The nanobody in this study covered a mixed surface on a ThiS family protein from an unclassified Chloroflexota bacterium: the C-terminal tail, the strands and loops beside it, and a rim rich in arginine. All structures and binding outcomes described here came from computation, with no experimental measurement.

Target sequence: MNVLVEFAGISRVLTGVRDLPFSLEPGTSYRDLIRQLGTRFPALVGQVITPDGDALIPENKIALNGRRMIQESEMDTFPCEGDRLVLMSILAGG

Starting nanobody: QVQLVESGGGSVQAGGSLRLSCAASGSTFSILAAGWFRQAPGKEREGVAALYPDFGETYYANSVKGRFTVSLDNAKNTVYLQMNSLKPEDTALYYCAALVRLLDSDDPGEEYYYWGQGTQVTVSA

Modelled complex:
């Protein structure tokens, strides 16, 4: 399954890229994706992603297909093939 | 090209109020997200408040909930932070940040991130 992950704001600065396609194994949740993002881009951990690597620091958001934010209660749900996910980070954290 | 300029900082005694302003100017743009972060001497940066106009969502740090309010005047392209019941621990350099879409860029779908130079807030006991 393929999704497009886009980085906006601080996450763009920390990753150095606008966007990347991600190849996800079947059954990959948003929480699992956050873990993969932290592994792929260690600079996000502690700034955008929690130090444990399994959640967003609360001021940071994932926007789905330009329509809505993924809520904390939805982190164990799954993206779909072709989804566009924007990791929006406009505040410095630490 | 967008420039953010903060103003409204100053010195106030504990319990007082201040209103920070962040005027955005330059190219023609729409604001996708805007907010405030702060940094006190010897401390890490801390996100304070944000708003996401197209999603109807706001964020406030736990340390400021109920005391601070972030707002946006689209007509003036100005972001505000109303700070009430100020405490000495609110002393910091306050920065405005915005994520915008430039309407006159080479890539009109591209999002750009800007922040200002900061305005000092000092709260004495």
């Amino acid at each position: 399954m393929n999704v497009l992950v886009e980085f906006a704001g601080i996450s763009r600065v920390l990753t150095g890229v606008r966007d990347l396609p991600f190849s996800l194994e079947p059954g990959t949740s948003y929480r699992d994706l956050i873990r993969q993002l932290g592994t792929r881009f260690p600079a996000l951990v502690g700034q955008v992603i929690t130090p444990d690597g399994d959640a967003l620091i609360p001021e940071n958001k994932i926007a789905l297909n330009g329509r809505r934010m993924i809520q904390e209660s939805e982190m164990d749900t799954f993206p779909c093939e072709g989804d566009r996910l924007v990791l929006m980070s406009i505040l410095a954290g630490g | 090209q967008v420039q953010l300029v903060e103003s409204g900082g100053g010195s106030v005694q504990a319990g007082g109020s201040l209103r920070l302003s962040c005027a955005a100017s330059g190219s023609t743009f729409s604001i996708l997200a805007a907010g405030w972060f702060r940094q006190a001497p010897g401390k890490e940066r801390e996100g304070v408040a944000a708003l996401y106009p197209d999603f109807g969502e706001t964020y406030y740090a736990n340390s400021v909930k109920g005391r601070f309010t972030v707002s946006l005047d689209n007509a003036k392209n100005t972001v505000y932070l109303q700070m009430n019941s100020l405490k000495p621990e609110d002393t910091a350099l306050y920065y405005c940040a915005a994520l915008v879409r430039l309407l006159d860029s080479d890539d009109p779908g591209e999002e750009y991130y800007y922040w200002g130079q900061g305005t000092q807030v000092t709260v004495s006991a």

Residues are numbered sequentially along each chain, without an antibody numbering scheme. Each design was made from, and compared with, the best one so far, called the template. Mutations always refer to the binder.

The first design, G35V, changed a CDR1 glycine that only grazed Ile90 and Leu91 in the target's tail. It was predicted to be neutral, and the template stayed. Val35 rested against Ile90, but the binder's Ala50 and Leu99 lost touch with that residue, so contacts were probably just redistributed.

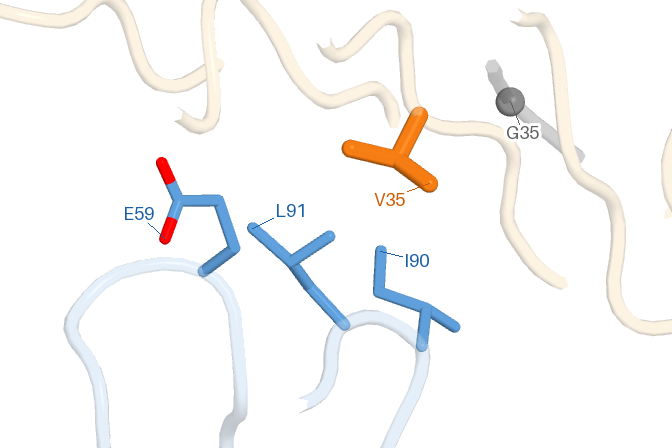
G35V beside target Glu59, Ile90 and Leu91, with the old side chain gray, the new one orange and the target blue. Here and below, any dashes link polar atoms that lie close in one sampled model; some don't hold up in repeat predictions, and the text doesn't count them.

A50M/D107V/Y113F altered Ala50, which lay against the target's Ile90 and Leu91; Asp107, salt-bridged to its Arg18; and Tyr113, which covered its Gly9, Ile10 and Ile90 and hydrogen-bonded to the Ile90 backbone. The design scored far below the template. No reliable complex emerged, and added bulk, lost charge or the missing hydroxyl could each have been responsible.

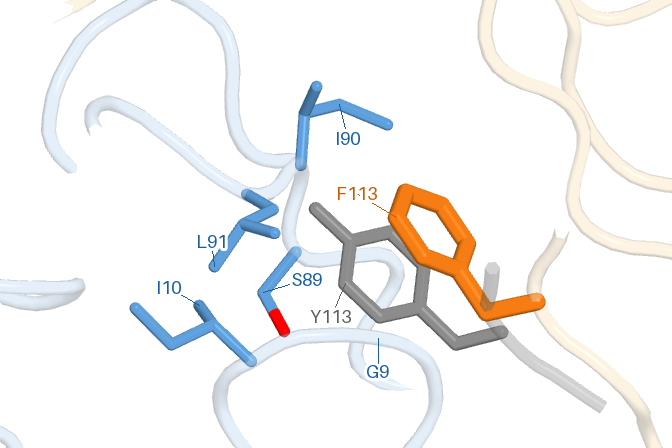
Y113F with target Gly9, Ile10 and Ser89 to Leu91.

In Y59V/D107Y/Y113E, Asp107 and Tyr113 were replaced along with Tyr59, which leaned on the target's Pro58, Glu59 and Leu91. This was computed to be highly unfavorable. The binding mode was uncertain, though a carboxylate at position 113 would plausibly suit its nonpolar surroundings poorly.

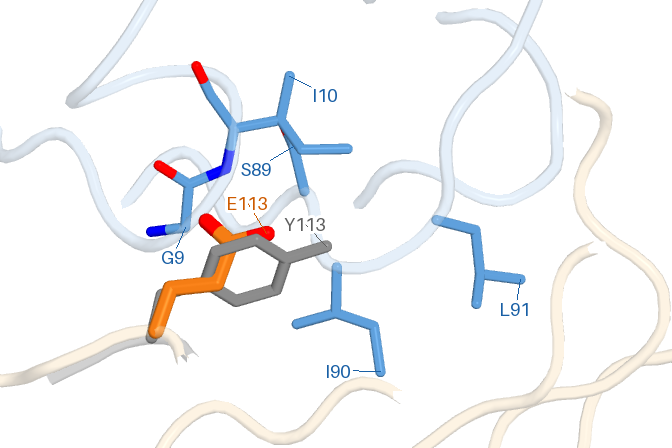
Y113E, overlaid on the template's pose, with target Gly9, Ile10 and Ile90.

Y52W enlarged a CDR2 tyrosine that touched the target's Lys61 and Met69 and hydrogen-bonded to the backbone of its Glu59. The design was predicted to bind better and became the template. Trp52 gave up the hydrogen bond but kept both side-chain partners, suggesting that a broad ring against methionine and the aliphatic stem of lysine was worth more.

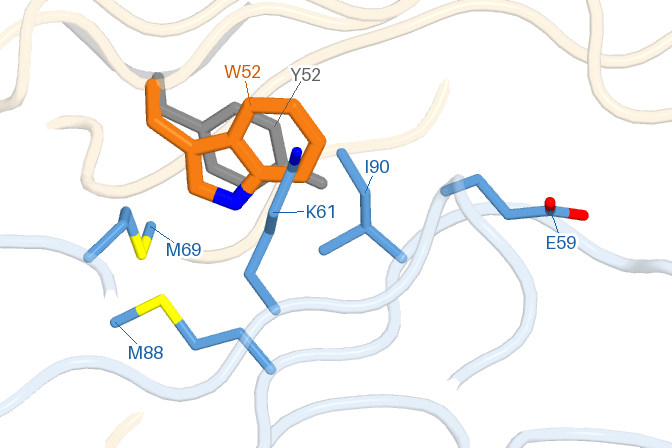
Y52W with target Glu59, Lys61 and Met69.

A97D put an acid in place of a CDR3 alanine that just brushed the target's Ile90. It was predicted to be deleterious. Asp97 met Leu91 and hydrogen-bonded to its backbone, but the binder's Glu44, Arg45 and Leu99 lost contacts along the tail. The bond probably did not repay those losses and the cost of shielding a charge from water.

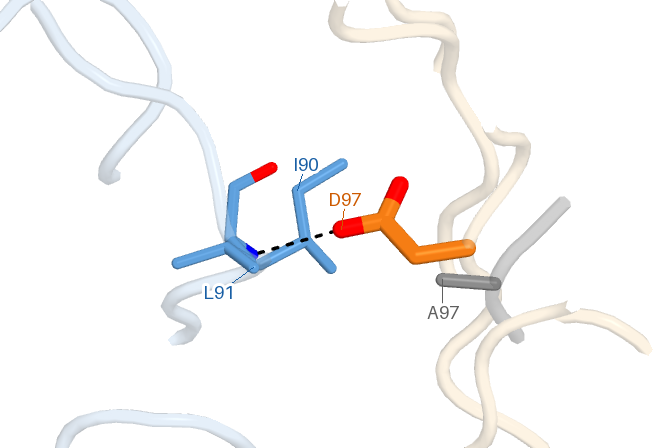
A97D with target Ile90 and Leu91.

A33W/A97V/Y113F changed a set of residues that all bordered the target's Ile90, with Ala33 directly against it. The design scored far below the template and could not be placed on the target with confidence. Crowding around Ile90 or loss of the tyrosine hydroxyl might explain this.

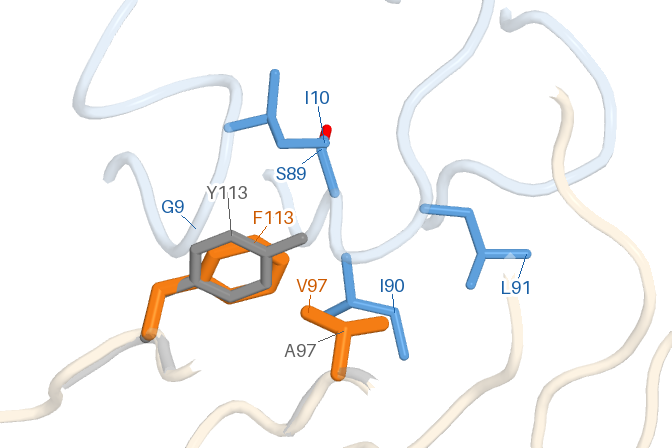
Y113F and A97V, overlaid on the template's pose, with target Gly9, Ile10, Ile90 and Leu91.

Y113S, on its own, removed the ring that lay over the target's Gly9, Ile10 and Ile90. Predicted binding was much worse, with no dependable model of the complex. Serine retains a hydroxyl, but is presumably too short to cover this patch or reach the Ile90 backbone.

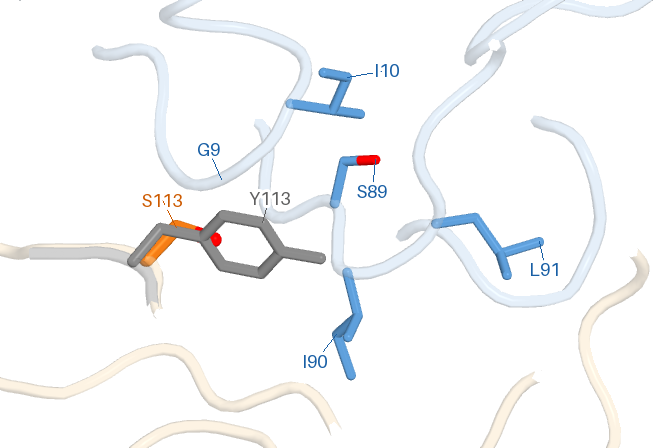
Y113S with target Gly9, Ile10 and Ile90.

A33D/F55M/Y59W replaced Ala33 beside the target's Ile90, Tyr59 beside its Pro58, Glu59 and Leu91, and Phe55, which nestled against its Ala63 and the stretch from Gly66 to Met69. The combination was computed to be strongly unfavorable. With the complex unresolved, no single mutation could be blamed.

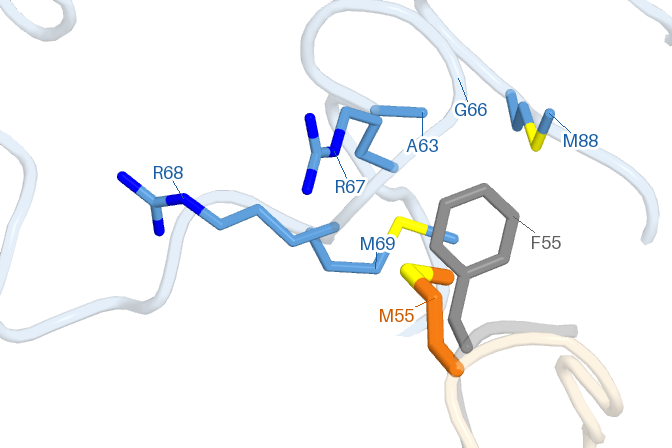
F55M, overlaid on the template's pose, with target Ala63, Gly66 to Met69 and Met88.

F55Y/L99M/Y113H made fairly conservative exchanges at Phe55, Tyr113 and Leu99, which in this template touched the target's Ala8, Met88 and Ile90. It scored far below the template, and its placement was unreliable. At least one of these sites may need a closer match than general chemical likeness.

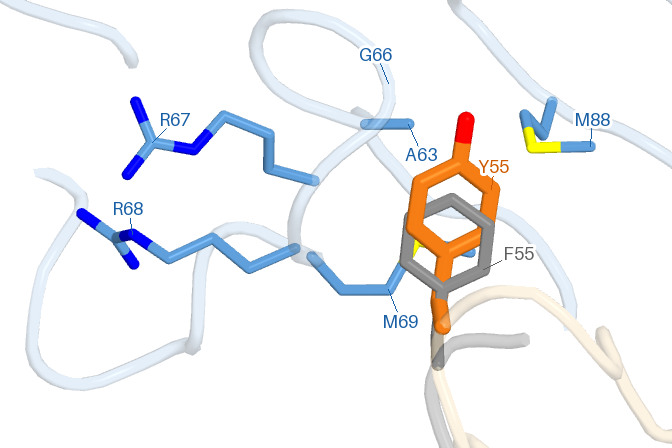
F55Y with target Ala63, Gly66 to Met69 and Met88.

E57D shortened a CDR2 glutamate that touched the target's Met69 and hydrogen-bonded to its Gln71. The mutation was predicted to be neutral and was not adopted at this point. Asp57 stayed against Met69 and traded Gln71 for a salt bridge with Lys61, apparently an even exchange.

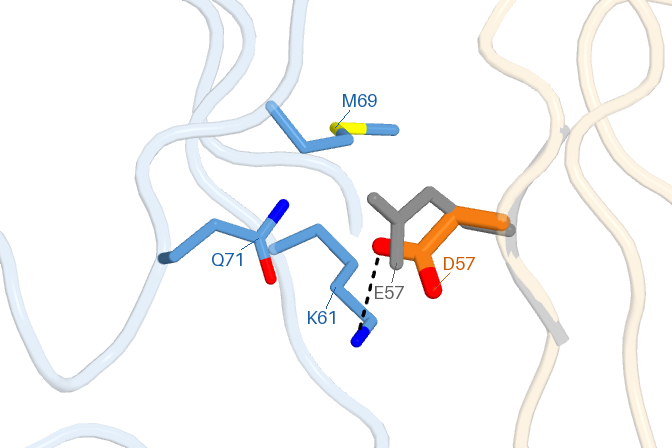
E57D with target Lys61, Met69 and Gln71.

L99E/D107Y/Y113V changed the CDR3 residues facing the target's Ala8, Met88 and Ile90, its Arg18, and its Gly9 and Ile10, respectively. The design was predicted to bind far worse. No trustworthy pose was found; moving acidic character from the basic rim to a nonpolar patch may have compounded the loss of the tyrosine.

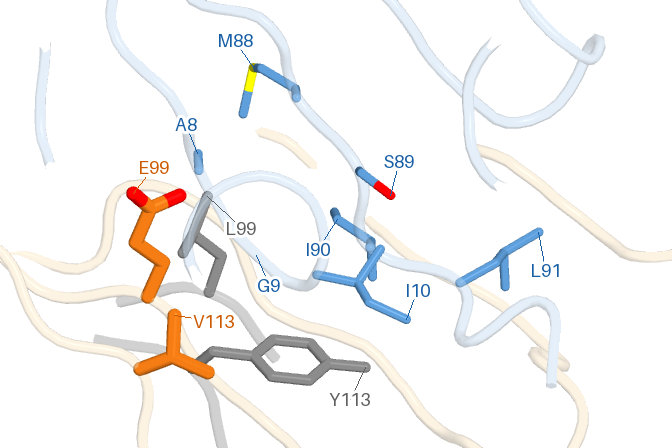
L99E and Y113V with target Ala8 to Ile10 and Met88 to Leu91.

A33M lengthened the small CDR1 side chain resting on the target's Ile90. It was computed to be highly unfavorable. Met33 reached Ala8, Met88 and Ser89 as well, but the binder's Leu99 lost Ile90, Arg45 lost Ala92, and Glu110 lost its salt bridge to Arg12. The methionine seemed to intrude on space that was already well used.

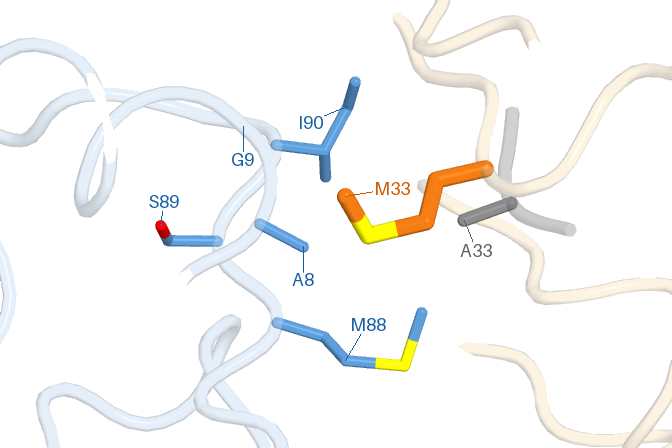
A33M with target Ala8 and Met88 to Ile90.

F55S/L99F/Y113L removed the rings that faced the target's Gly66 to Met69 stretch and its Ile10, and added one at the leucine beside its Met88. The design scored far below the template, without a credible binding mode. The separate effects of the mutations could not be untangled.

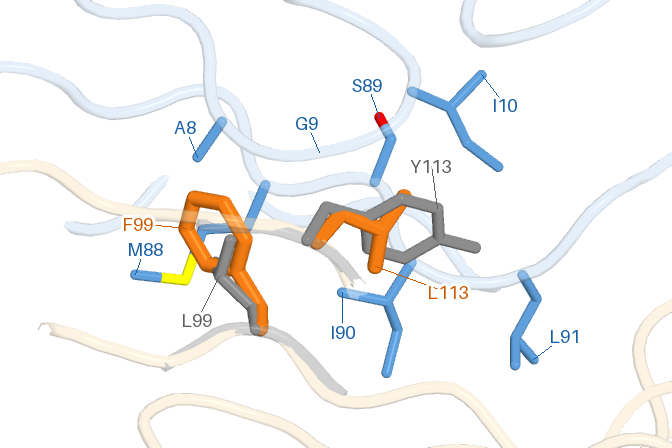
Y113L and L99F, overlaid on the template's pose, with target Ala8 to Ile10 and Met88 to Leu91.

Y113I exchanged the tyrosine bonded to the target's Ile90 backbone for a branched hydrocarbon. It was predicted to be strongly deleterious. Ile113 still touched Gly9, Ile10 and Ile90, but the hydrogen bond vanished, the binder's Ala50 and Tyr59 lost Leu91, and Arg45 lost Ala92. Together with the serine result, this suggested that tyrosine held the tail through both its ring and its polar tip.

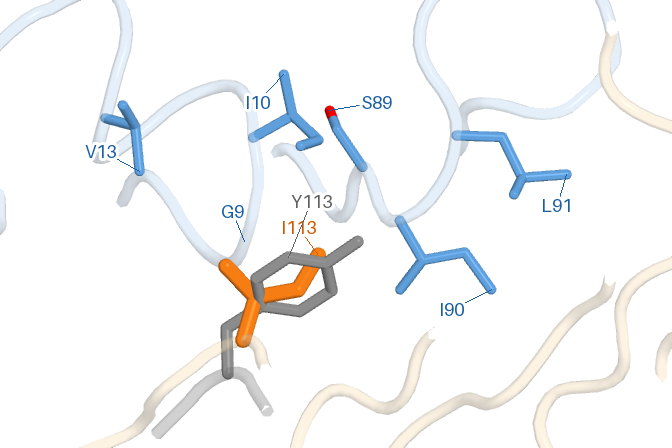
Y113I with target Gly9, Ile10, Val13 and Ser89 to Leu91.

E110D shortened a CDR3 glutamate that formed salt bridges with the target's Arg12 and Arg18. The design scored above the template and replaced it, carrying Trp52 forward. Asp110 only skimmed Arg18, while the binder's Glu111 took up Arg12 and Phe55 gained Met88. The benefit may have come from this rearrangement, since the mutated residue's own contacts did not explain it.

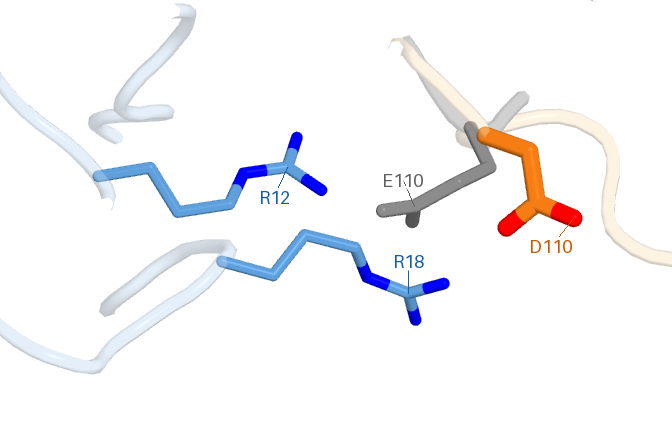
E110D with target Arg12 and Arg18.

D54G/E57D/G109D changed Asp54, which had no consistent target partner; Glu57, next to the target's Met69 and Gln71; and Gly109, at the fringe of its Arg18. This was computed to be favorable and became the template. Asp57 again paired with Lys61, Asp109 lay loosely near Arg18 and Arg84, and the binder's Glu111 gained Ala8 and a salt bridge to Arg84. Extra negative charge may have suited the rim. E57D alone had been neutral on an earlier template, however, and no one mutation could be credited.

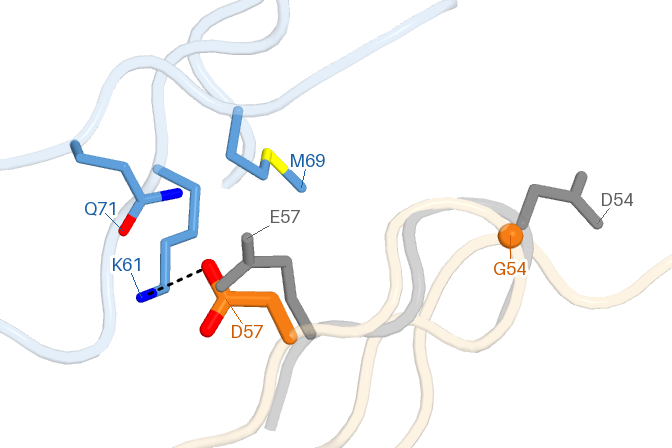
E57D and D54G with target Lys61, Met69 and Gln71.

F55D replaced the ring seated among the target's Ala63, Gly66 to Met69 and Met88. The design was predicted to bind much worse, and no convincing complex formed. Despite the nearby Arg67 and Arg68, this site probably called for nonpolar bulk more than for an opposite charge.

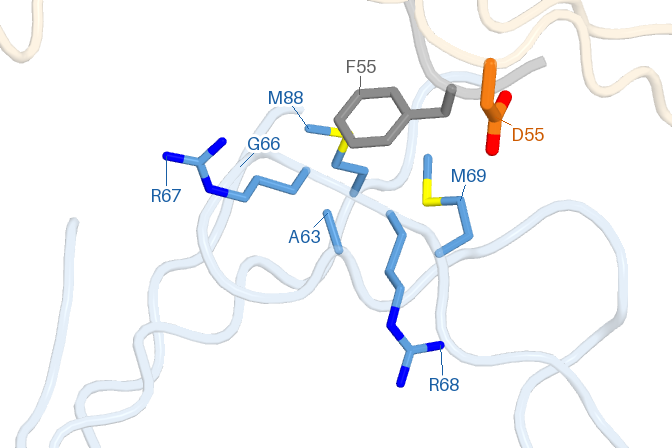
F55D, overlaid on the template's pose, with target Ala63, Gly66 to Met69 and Met88.

The best design overall was Y52W/D54G/E57D/G109D/E110D, which scored far above the starting nanobody and had a confidently modelled interface. In that model, Asp110 again formed salt bridges with the target's Arg12 and Arg18.

Final nanobody: QVQLVESGGGSVQAGGSLRLSCAASGSTFSILAAGWFRQAPGKEREGVAALWPGFGDTYYANSVKGRFTVSLDNAKNTVYLQMNSLKPEDTALYYCAALVRLLDSDDPDDEYYYWGQGTQVTVSA

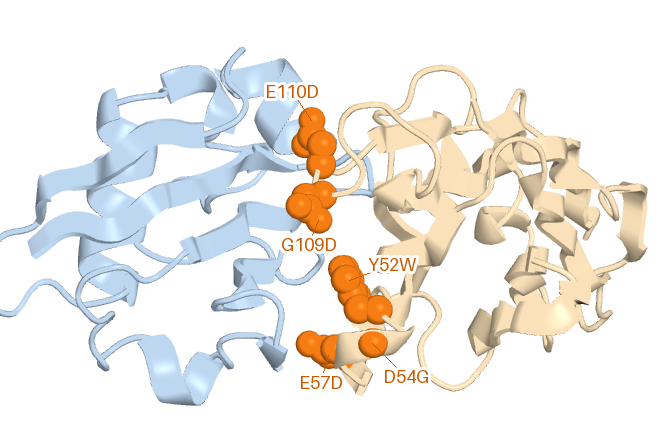
The final complex, with the target pale blue, the binder pale orange and the side chains that differ from the start as orange spheres.

On this target, the predictions favored a close nonpolar fit around Ile90 and Leu91, with a small alanine at binder position 33 and tyrosine at 113 to cover Gly9 and Ile10 and bond to the tail's backbone. Ala50, Tyr59 and Leu99 completed that fit, although they were never varied alone. The face around the target's Met69 favored aromatic side chains, tryptophan at binder position 52 and phenylalanine at 55, with either acid tolerated at 57. The rim of Arg12, Arg18 and Arg84 was best matched by an acidic CDR3, with aspartate preferred to glutamate at 110. The predictions argued against replacing Tyr113, adding bulk at 33, or placing an acid at 55 or 97, even where the new side chain made additional contacts.